# Minibinder substitutions against a Planococcaceae DUF2513 protein

The starting design is a 63-residue minibinder that lays its first strand along a strand of its target, a DUF2513 domain-containing protein from Planococcaceae. Every structure and binding outcome here comes from computational prediction, not measurement.

Target sequence: MKLNHDCVRDLLMAVEELPNITMLYSLVYLSENGHLKNCDYSLDDLAYTASRLREANYLHASPNQSADYYYVKNLTYDGHLFLDSIRDPLIWKKTKEATSTVASVSLKTVFELGTQLGTQFVKKAIGLD

Starting binder sequence: SASGRTIFRFIVPREEADAVIRRLVEDDGFVLLDSRPAHFYIPEIDEDPDGEDYAILYVRRRQ

This is the structural model for those sequences.
Amino acid sequence: MKLNHDCVRDLLMAVEELPNITMLYSLVYLSENGHLKNCDYSLDDLAYTASRLREANYLHASPNQSADYYYVKNLTYDGHLFLDSIRDPLIWKKTKEATSTVASVSLKTVFELGTQLGTQFVKKAIGLD
Amino acid sequence: SASGRTIFRFIVPREEADAVIRRLVEDDGFVLLDSRPAHFYIPEIDEDPDGEDYAILYVRRRQ
Repeated sequence: MKLNHDCVRDLLMAVEELPNITMLYSLVYLSENGHLKNCDYSLDDLAYTASRLREANYLHASPNQSADYYYVKNLTYDGHLFLDSIRDPLIWKKTKEATSTVASVSLKTVFELGTQLGTQFVKKAIGLD
Repeated sequence: SASGRTIFRFIVPREEADAVIRRLVEDDGFVLLDSRPAHFYIPEIDEDPDGEDYAILYVRRRQ
């Protein structure tokens, strides 16, 4: 199964919205309660994405072989930093365009590029370029 | 709405379960169907390798 970077961003944004920081929420709950915008992601897509984010230390989660019993809790500190680098829709569009010619792009590369593009936008806005 | 028939599961620390249930039922529009004690280890979340006490909450949306 291949990592869908739109699913990565959408899932992180959905988890960030969760109101209780101590509860674990099922992927079923997130999928069925409108937390996942623009979403046709299957539970298997969500579980795979959550597993990659957990391995990257961006997401606190309780994995399960069945996606029905897969739970998420909250973003880690690094997860917030990662999401912030790609949160802006223009930065996200540019990040995807810059990586579209590469067969496989790591989350680390996505993070570095989103950060660099964000820095360039700030420099331009304040006249340093 | 079709969402009124879906059963959702939440996992909460057992010492917080009563407060969470009250909020879900009184504020968030859920009906509590069941609450089951559980003991398990969640890697990278739990400090105790022998696991921690949780409650598994089964809820649905109120009409």

Binder Ile11 pairs its backbone with target Leu24. Nearby, binder Phe8 and Phe10 meet a largely hydrophobic surface that includes target Met23, Tyr25, Val28 and Tyr29. A binder loop carrying Ile42, Glu44 and Ile45 reaches target Arg54, His60 to Ser62, and Lys73. All substitutions are in the binder, each made on the best design so far.

## 1. p.Ile11Val

Here's what p.Ile11Val does to this binder: it lowers predicted affinity. Ile11, in the first strand, rests its side chain against target Leu24 and Tyr71. Valine is a carbon shorter and may fill that space less well, but the variant has no reliable pose to confirm this.

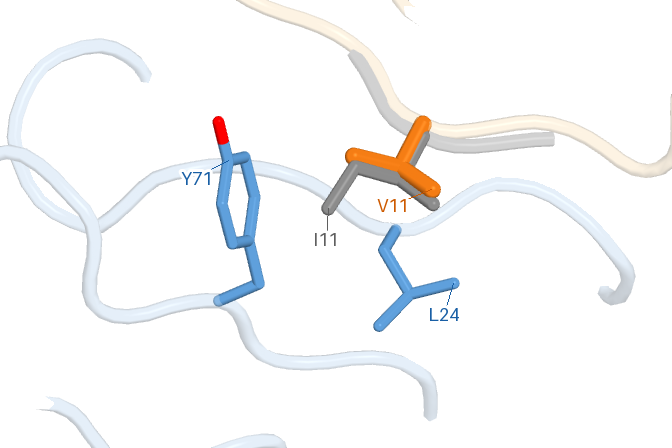
p.Ile11Val beside target Leu24 and Tyr71, with the old side chain gray, the new one orange and target residues blue. Dashes in these pictures mark polar contacts in a single prediction; the text goes by what most predictions agree on, which may be fewer bonds.

## 2. p.Pro13Tyr

In silico, the p.Pro13Tyr variant's affinity declines relative to the best design so far. Pro13, in the first strand, lies against target Thr22. Tyrosine adds bulk and removes proline's backbone constraint. Either could matter, since the variant cannot be placed with confidence.

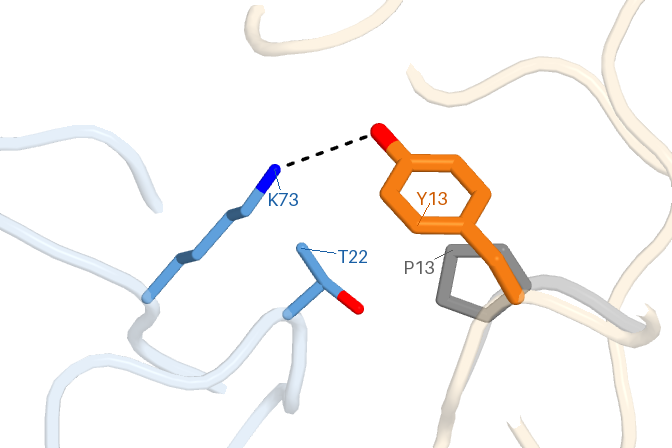
p.Pro13Tyr near target Thr22 and Lys73.

## 3. p.Ile11Trp

The predicted binding verdict for p.Ile11Trp: worsened. No dependable pose emerges. The large indole ring may not fit where isoleucine meets target Leu24 and Tyr71, and crowding there could disturb the backbone pairing.

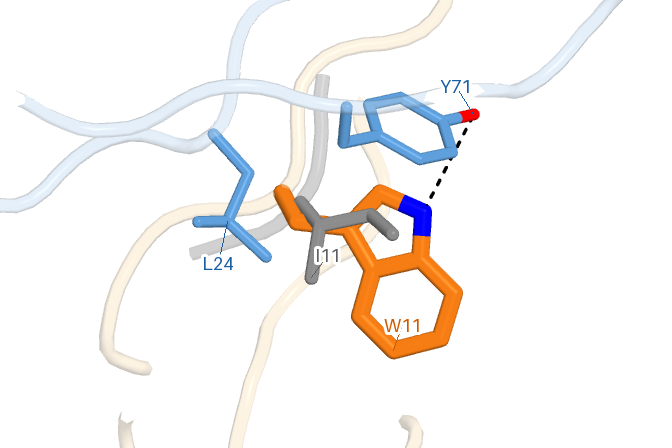
p.Ile11Trp beside target Leu24 and Tyr71.

## 4. p.Arg23Val

The p.Arg23Val substitution lowers predicted affinity. Arg23, in the binder's first helix, only grazes target Asn20, and the variant's placement is uncertain, so contacts explain little. Valine's poor helix propensity may contribute.

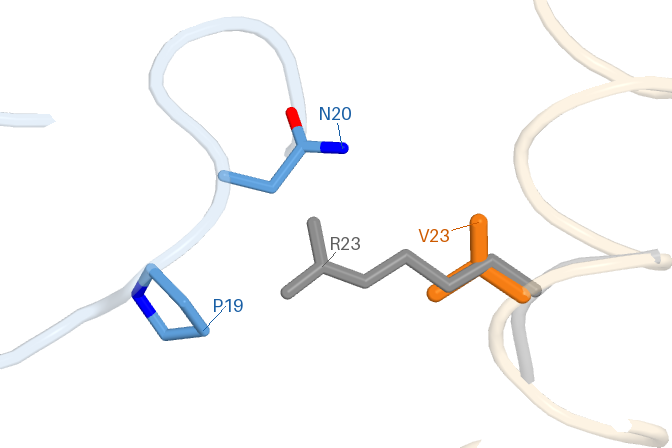
p.Arg23Val near target Pro19 and Asn20, with the variant laid onto the earlier design's pose.

## 5. p.Phe10Arg

In silico, p.Phe10Arg reduces affinity relative to the best design so far. The first-strand Phe10 ring nestles against target Met23, Tyr25 and Tyr29. Arginine brings a flexible, charged chain to this largely nonpolar patch, a plausible reason why no convincing pose is found.

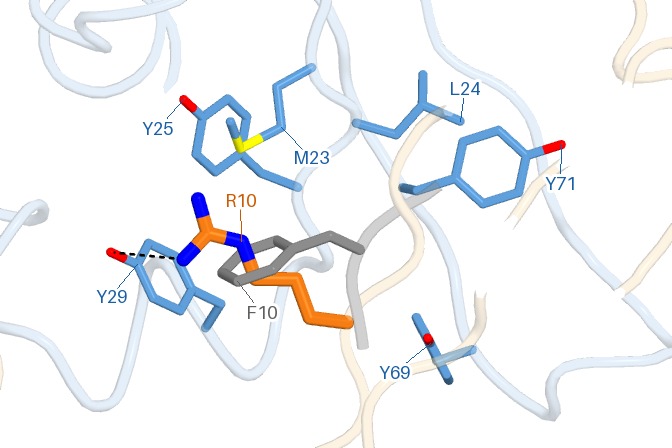
p.Phe10Arg among target residues including Met23, Tyr25 and Tyr29.

## 6. p.Arg9Glu

The predicted binding verdict for p.Arg9Glu: about steady. Arg9, in the first strand, lies against target Tyr69 and Tyr71 and hydrogen-bonds to the latter. Glutamate still touches and bonds to Tyr71, whose hydroxyl can donate or accept a hydrogen bond, which may explain why the charge reversal is tolerated.

The Tyr69 contact disappears, as do those of binder Ile42 with target Ser62 and binder Ile45 with target His60 and Ala61. With no gain, the starting design stays in place.

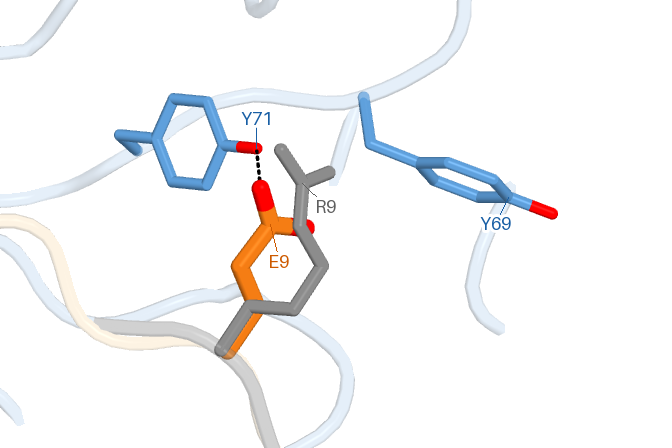
p.Arg9Glu beside target Tyr69 and Tyr71.

## 7. p.Ile11Leu

Here's what p.Ile11Leu does: it greatly raises predicted affinity. Leucine keeps the backbone bond to target Leu24 and the side-chain contacts with Leu24 and Tyr71. Binder Arg9 gains hydrogen bonds to target Ser26, including backbone pairing, and to the backbone of target Asp68. It gives up its bond to Tyr71, and binder Pro13 loses touch with target Thr22.

Leucine is the same size as isoleucine but branches farther from the backbone, which may let the strands settle together over a longer stretch. This variant becomes the best design so far.

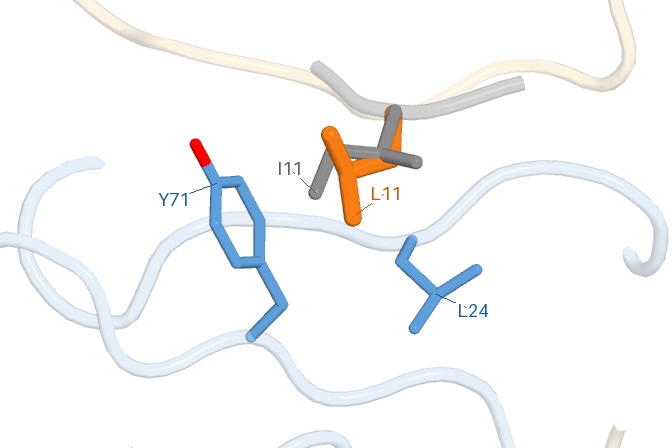
p.Ile11Leu beside target Leu24 and Tyr71.

## 8. p.Arg23Phe

In silico, the p.Arg23Phe variant's affinity falls far below that of the best design so far. Neither side chain at this helix position holds a persistent target contact. Elsewhere, binder Glu16 loses its hydrogen bond to target Thr22, and binder Ile45 leaves target Ala61. Both valine and phenylalanine replace a charged, helix-friendly residue with a hydrophobic one, so the cost may arise within the binder.

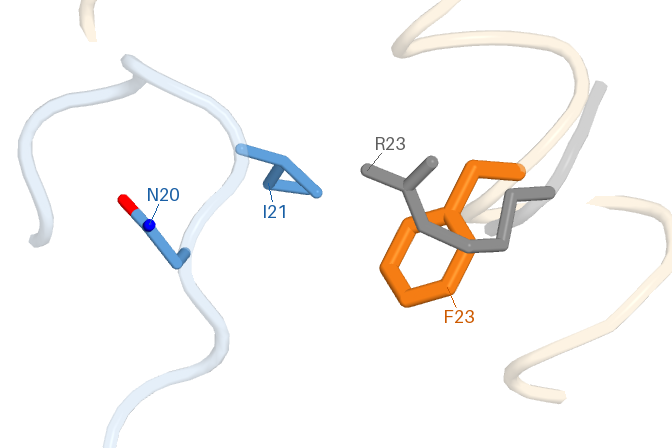
p.Arg23Phe near target Asn20 and Ile21.

## 9. p.Val12Phe

The predicted binding verdict for p.Val12Phe: much worse. In the best design so far, first-strand Val12 just brushes target Met23. The variant yields no trustworthy pose, perhaps because an aromatic ring is too large beside the paired strands.

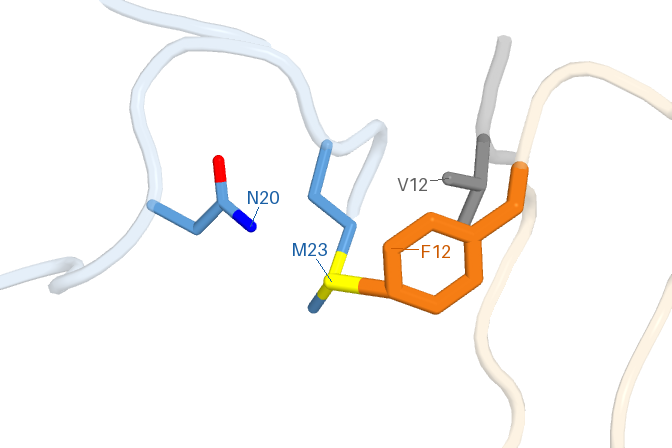
p.Val12Phe near target Asn20 and Met23.

## 10. p.Leu11Ser

The p.Leu11Ser substitution sharply lowers predicted affinity. Small, polar serine probably cannot replace leucine's hydrophobic contact with target Leu24 and Tyr71, and the complex is no longer modelled with confidence.

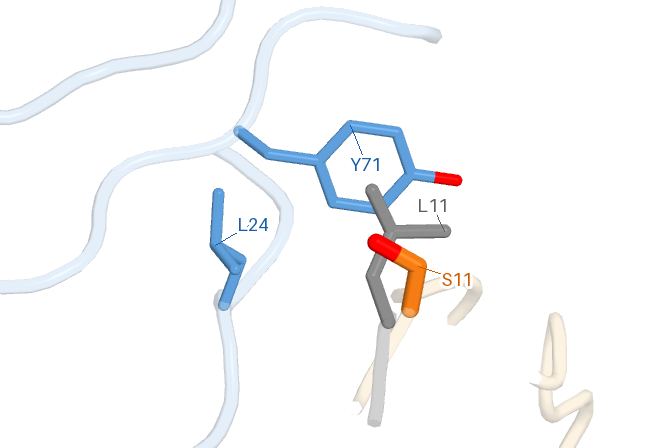
p.Leu11Ser beside target Leu24 and Tyr71, with the variant laid onto the earlier design's pose.

## 11. p.Glu44Asp

In silico, the p.Glu44Asp variant's affinity improves over the best design so far. Glu44, in a binder loop, forms a salt bridge with target Arg54. In this model Asp44 instead makes a backbone-mediated hydrogen bond to target His60. The shorter side chain keeps the negative charge and may let the loop sit more favorably. The substitution is carried forward alongside Leu11.

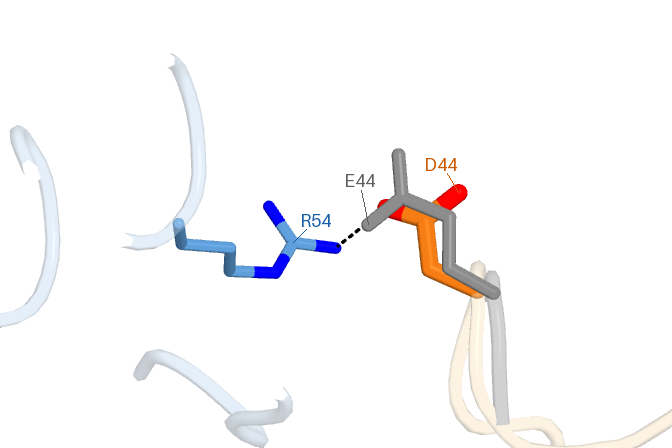
p.Glu44Asp near target Arg54.

## 12. p.Phe40Leu

The predicted binding verdict for p.Phe40Leu: improved. Position 40 lies in the binder's second strand, and neither residue makes lasting contact with the target, so contacts do not explain the gain. The smaller side chain might ease packing within the binder near the interface loop. Leu40 joins the best design so far.

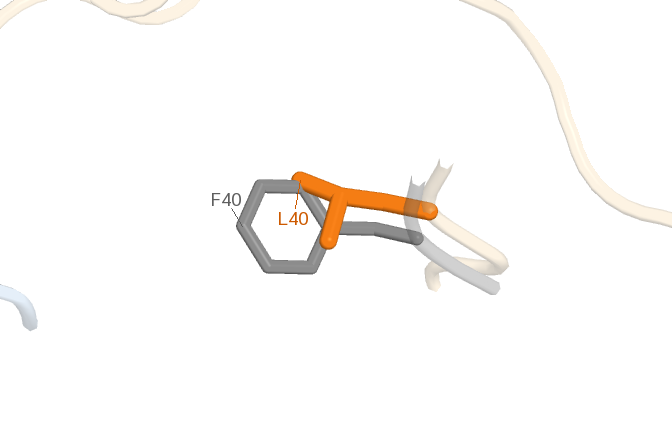
p.Phe40Leu, with no target residue close enough to draw.

## 13. p.Ser1Tyr

Here's what p.Ser1Tyr does: it greatly lowers predicted affinity. Neither serine nor tyrosine at the tip of the binder's N-terminal loop engages the target consistently. The contacts leave this large drop unexplained.

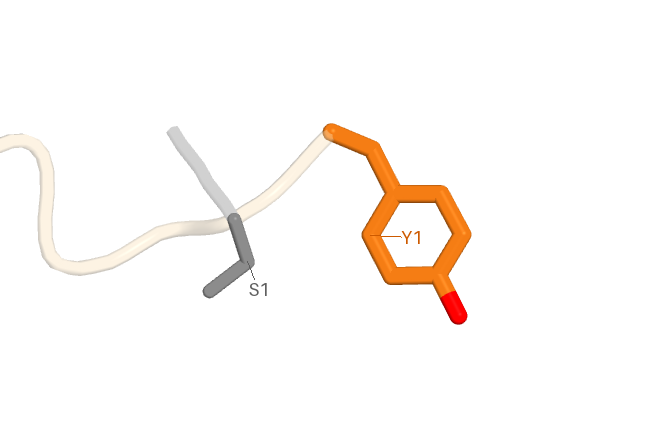
p.Ser1Tyr, with the old binder laid onto the new pose and no target residue close enough to draw.

## 14. p.Leu11Ala

In silico, p.Leu11Ala leaves affinity far below that of the best design so far. Alanine keeps the backbone bond to target Leu24 and still touches Tyr71, but loses the side-chain contact with Leu24.

Binder Leu24 now meets target Met23, and binder Ile42 meets target Leu24. Meanwhile, binder Glu16 and Asp44 lose their hydrogen bonds to target Thr22 and His60, respectively, and binder Val20 leaves Met23. The interface appears to shift around the gap without making up for it.

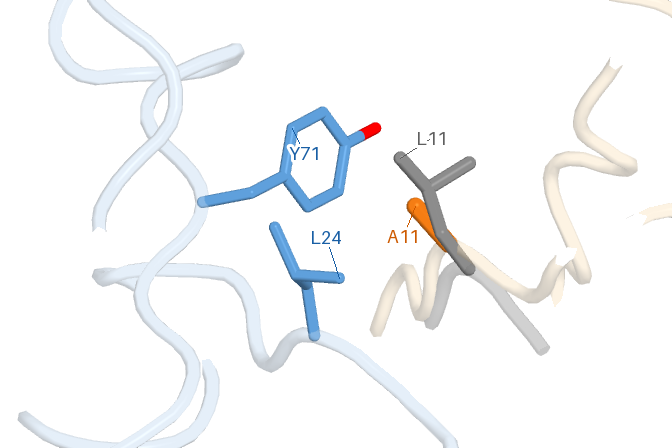
p.Leu11Ala beside target Leu24 and Tyr71.

## 15. p.Leu11Ile

The predicted binding verdict for p.Leu11Ile: much worse. The restored isoleucine keeps the backbone bond and the Tyr71 contact, but here its side chain misses target Leu24. Binder Arg9 loses its bonds to target Ser26, and binder Asp44 gains contact with target Arg54 while losing its bond to His60. The Ser26 pairing arrives with leucine and leaves with isoleucine, supporting the idea that branching at position 11 governs how the strands meet.

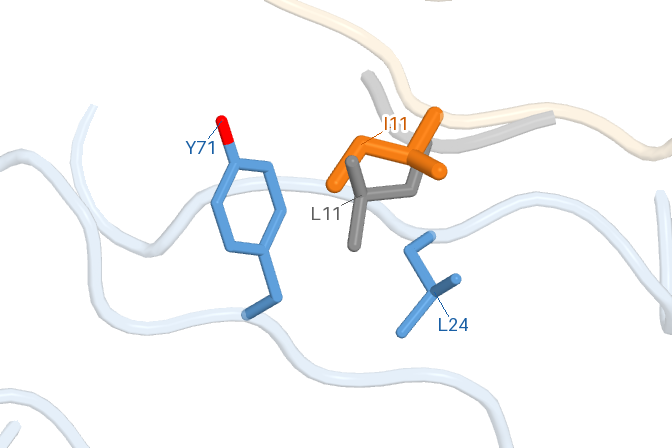
p.Leu11Ile beside target Leu24 and Tyr71.

## 16. p.Phe10Tyr

The p.Phe10Tyr substitution sharply lowers predicted affinity. Tyrosine retains the contacts with target Met23, Tyr25 and Tyr29, while binder Pro13 loses a contact with target Thr22 that the best design so far has regained. That seems little for so large a drop. Together with the arginine result, it suggests that this patch disfavors polar groups, even one hydroxyl.

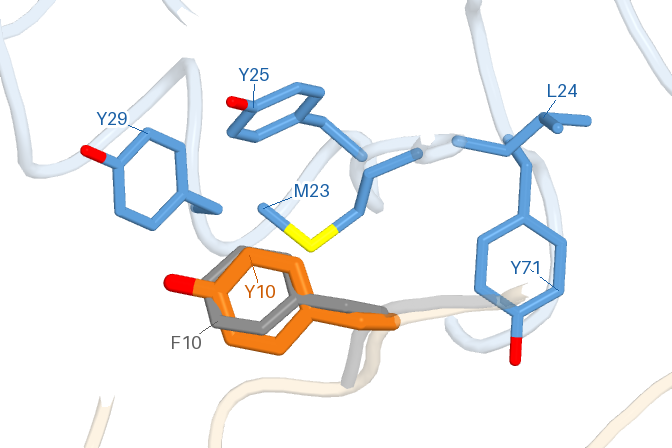
p.Phe10Tyr among target residues including Met23, Tyr25 and Tyr29.

## The final design and what the target wants

The best design overall carries p.Ile11Leu, p.Phe40Leu and p.Glu44Asp. Its interface is modelled with confidence, and it is predicted to bind far better than the start.

Final binder sequence: SASGRTIFRFLVPREEADAVIRRLVEDDGFVLLDSRPAHLYIPDIDEDPDGEDYAILYVRRRQ

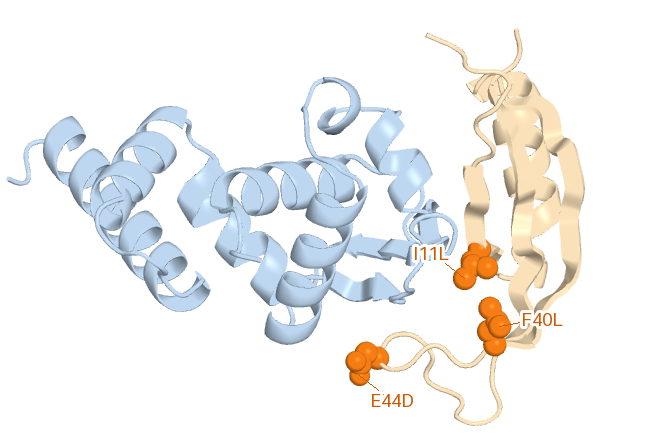
The final complex, with the target pale blue, the binder pale orange and side chains that differ from the start as orange spheres.

The predictions favor an interface built on the binder's first strand, with positions 9 and 11 pairing their backbones with target Ser26 and Leu24. Position 11 does best with leucine against target Leu24 and Tyr71, ahead of smaller, polar, beta-branched and bulky alternatives. Position 10 prefers phenylalanine against target Met23, Tyr25 and Tyr29, with the untested Phe8 extending that hydrophobic contact. Arg9 forms a salt bridge with target Asp68 in the final model, though glutamate is tolerated in the starting design.

In the loop, the predictions favor a short acidic residue at position 44, where the final Asp44 both bonds to target His60 and forms a salt bridge with Arg54. Hydrophobic Ile42 and Ile45 flank it, and leucine is preferred to phenylalanine at nearby position 40.

The models argue against polar groups at position 10, aromatic bulk in place of Val12 or Pro13, hydrophobic replacements for Arg23, and tyrosine at position 1. Those last cases show that a position with little or no target contact is not necessarily free to change.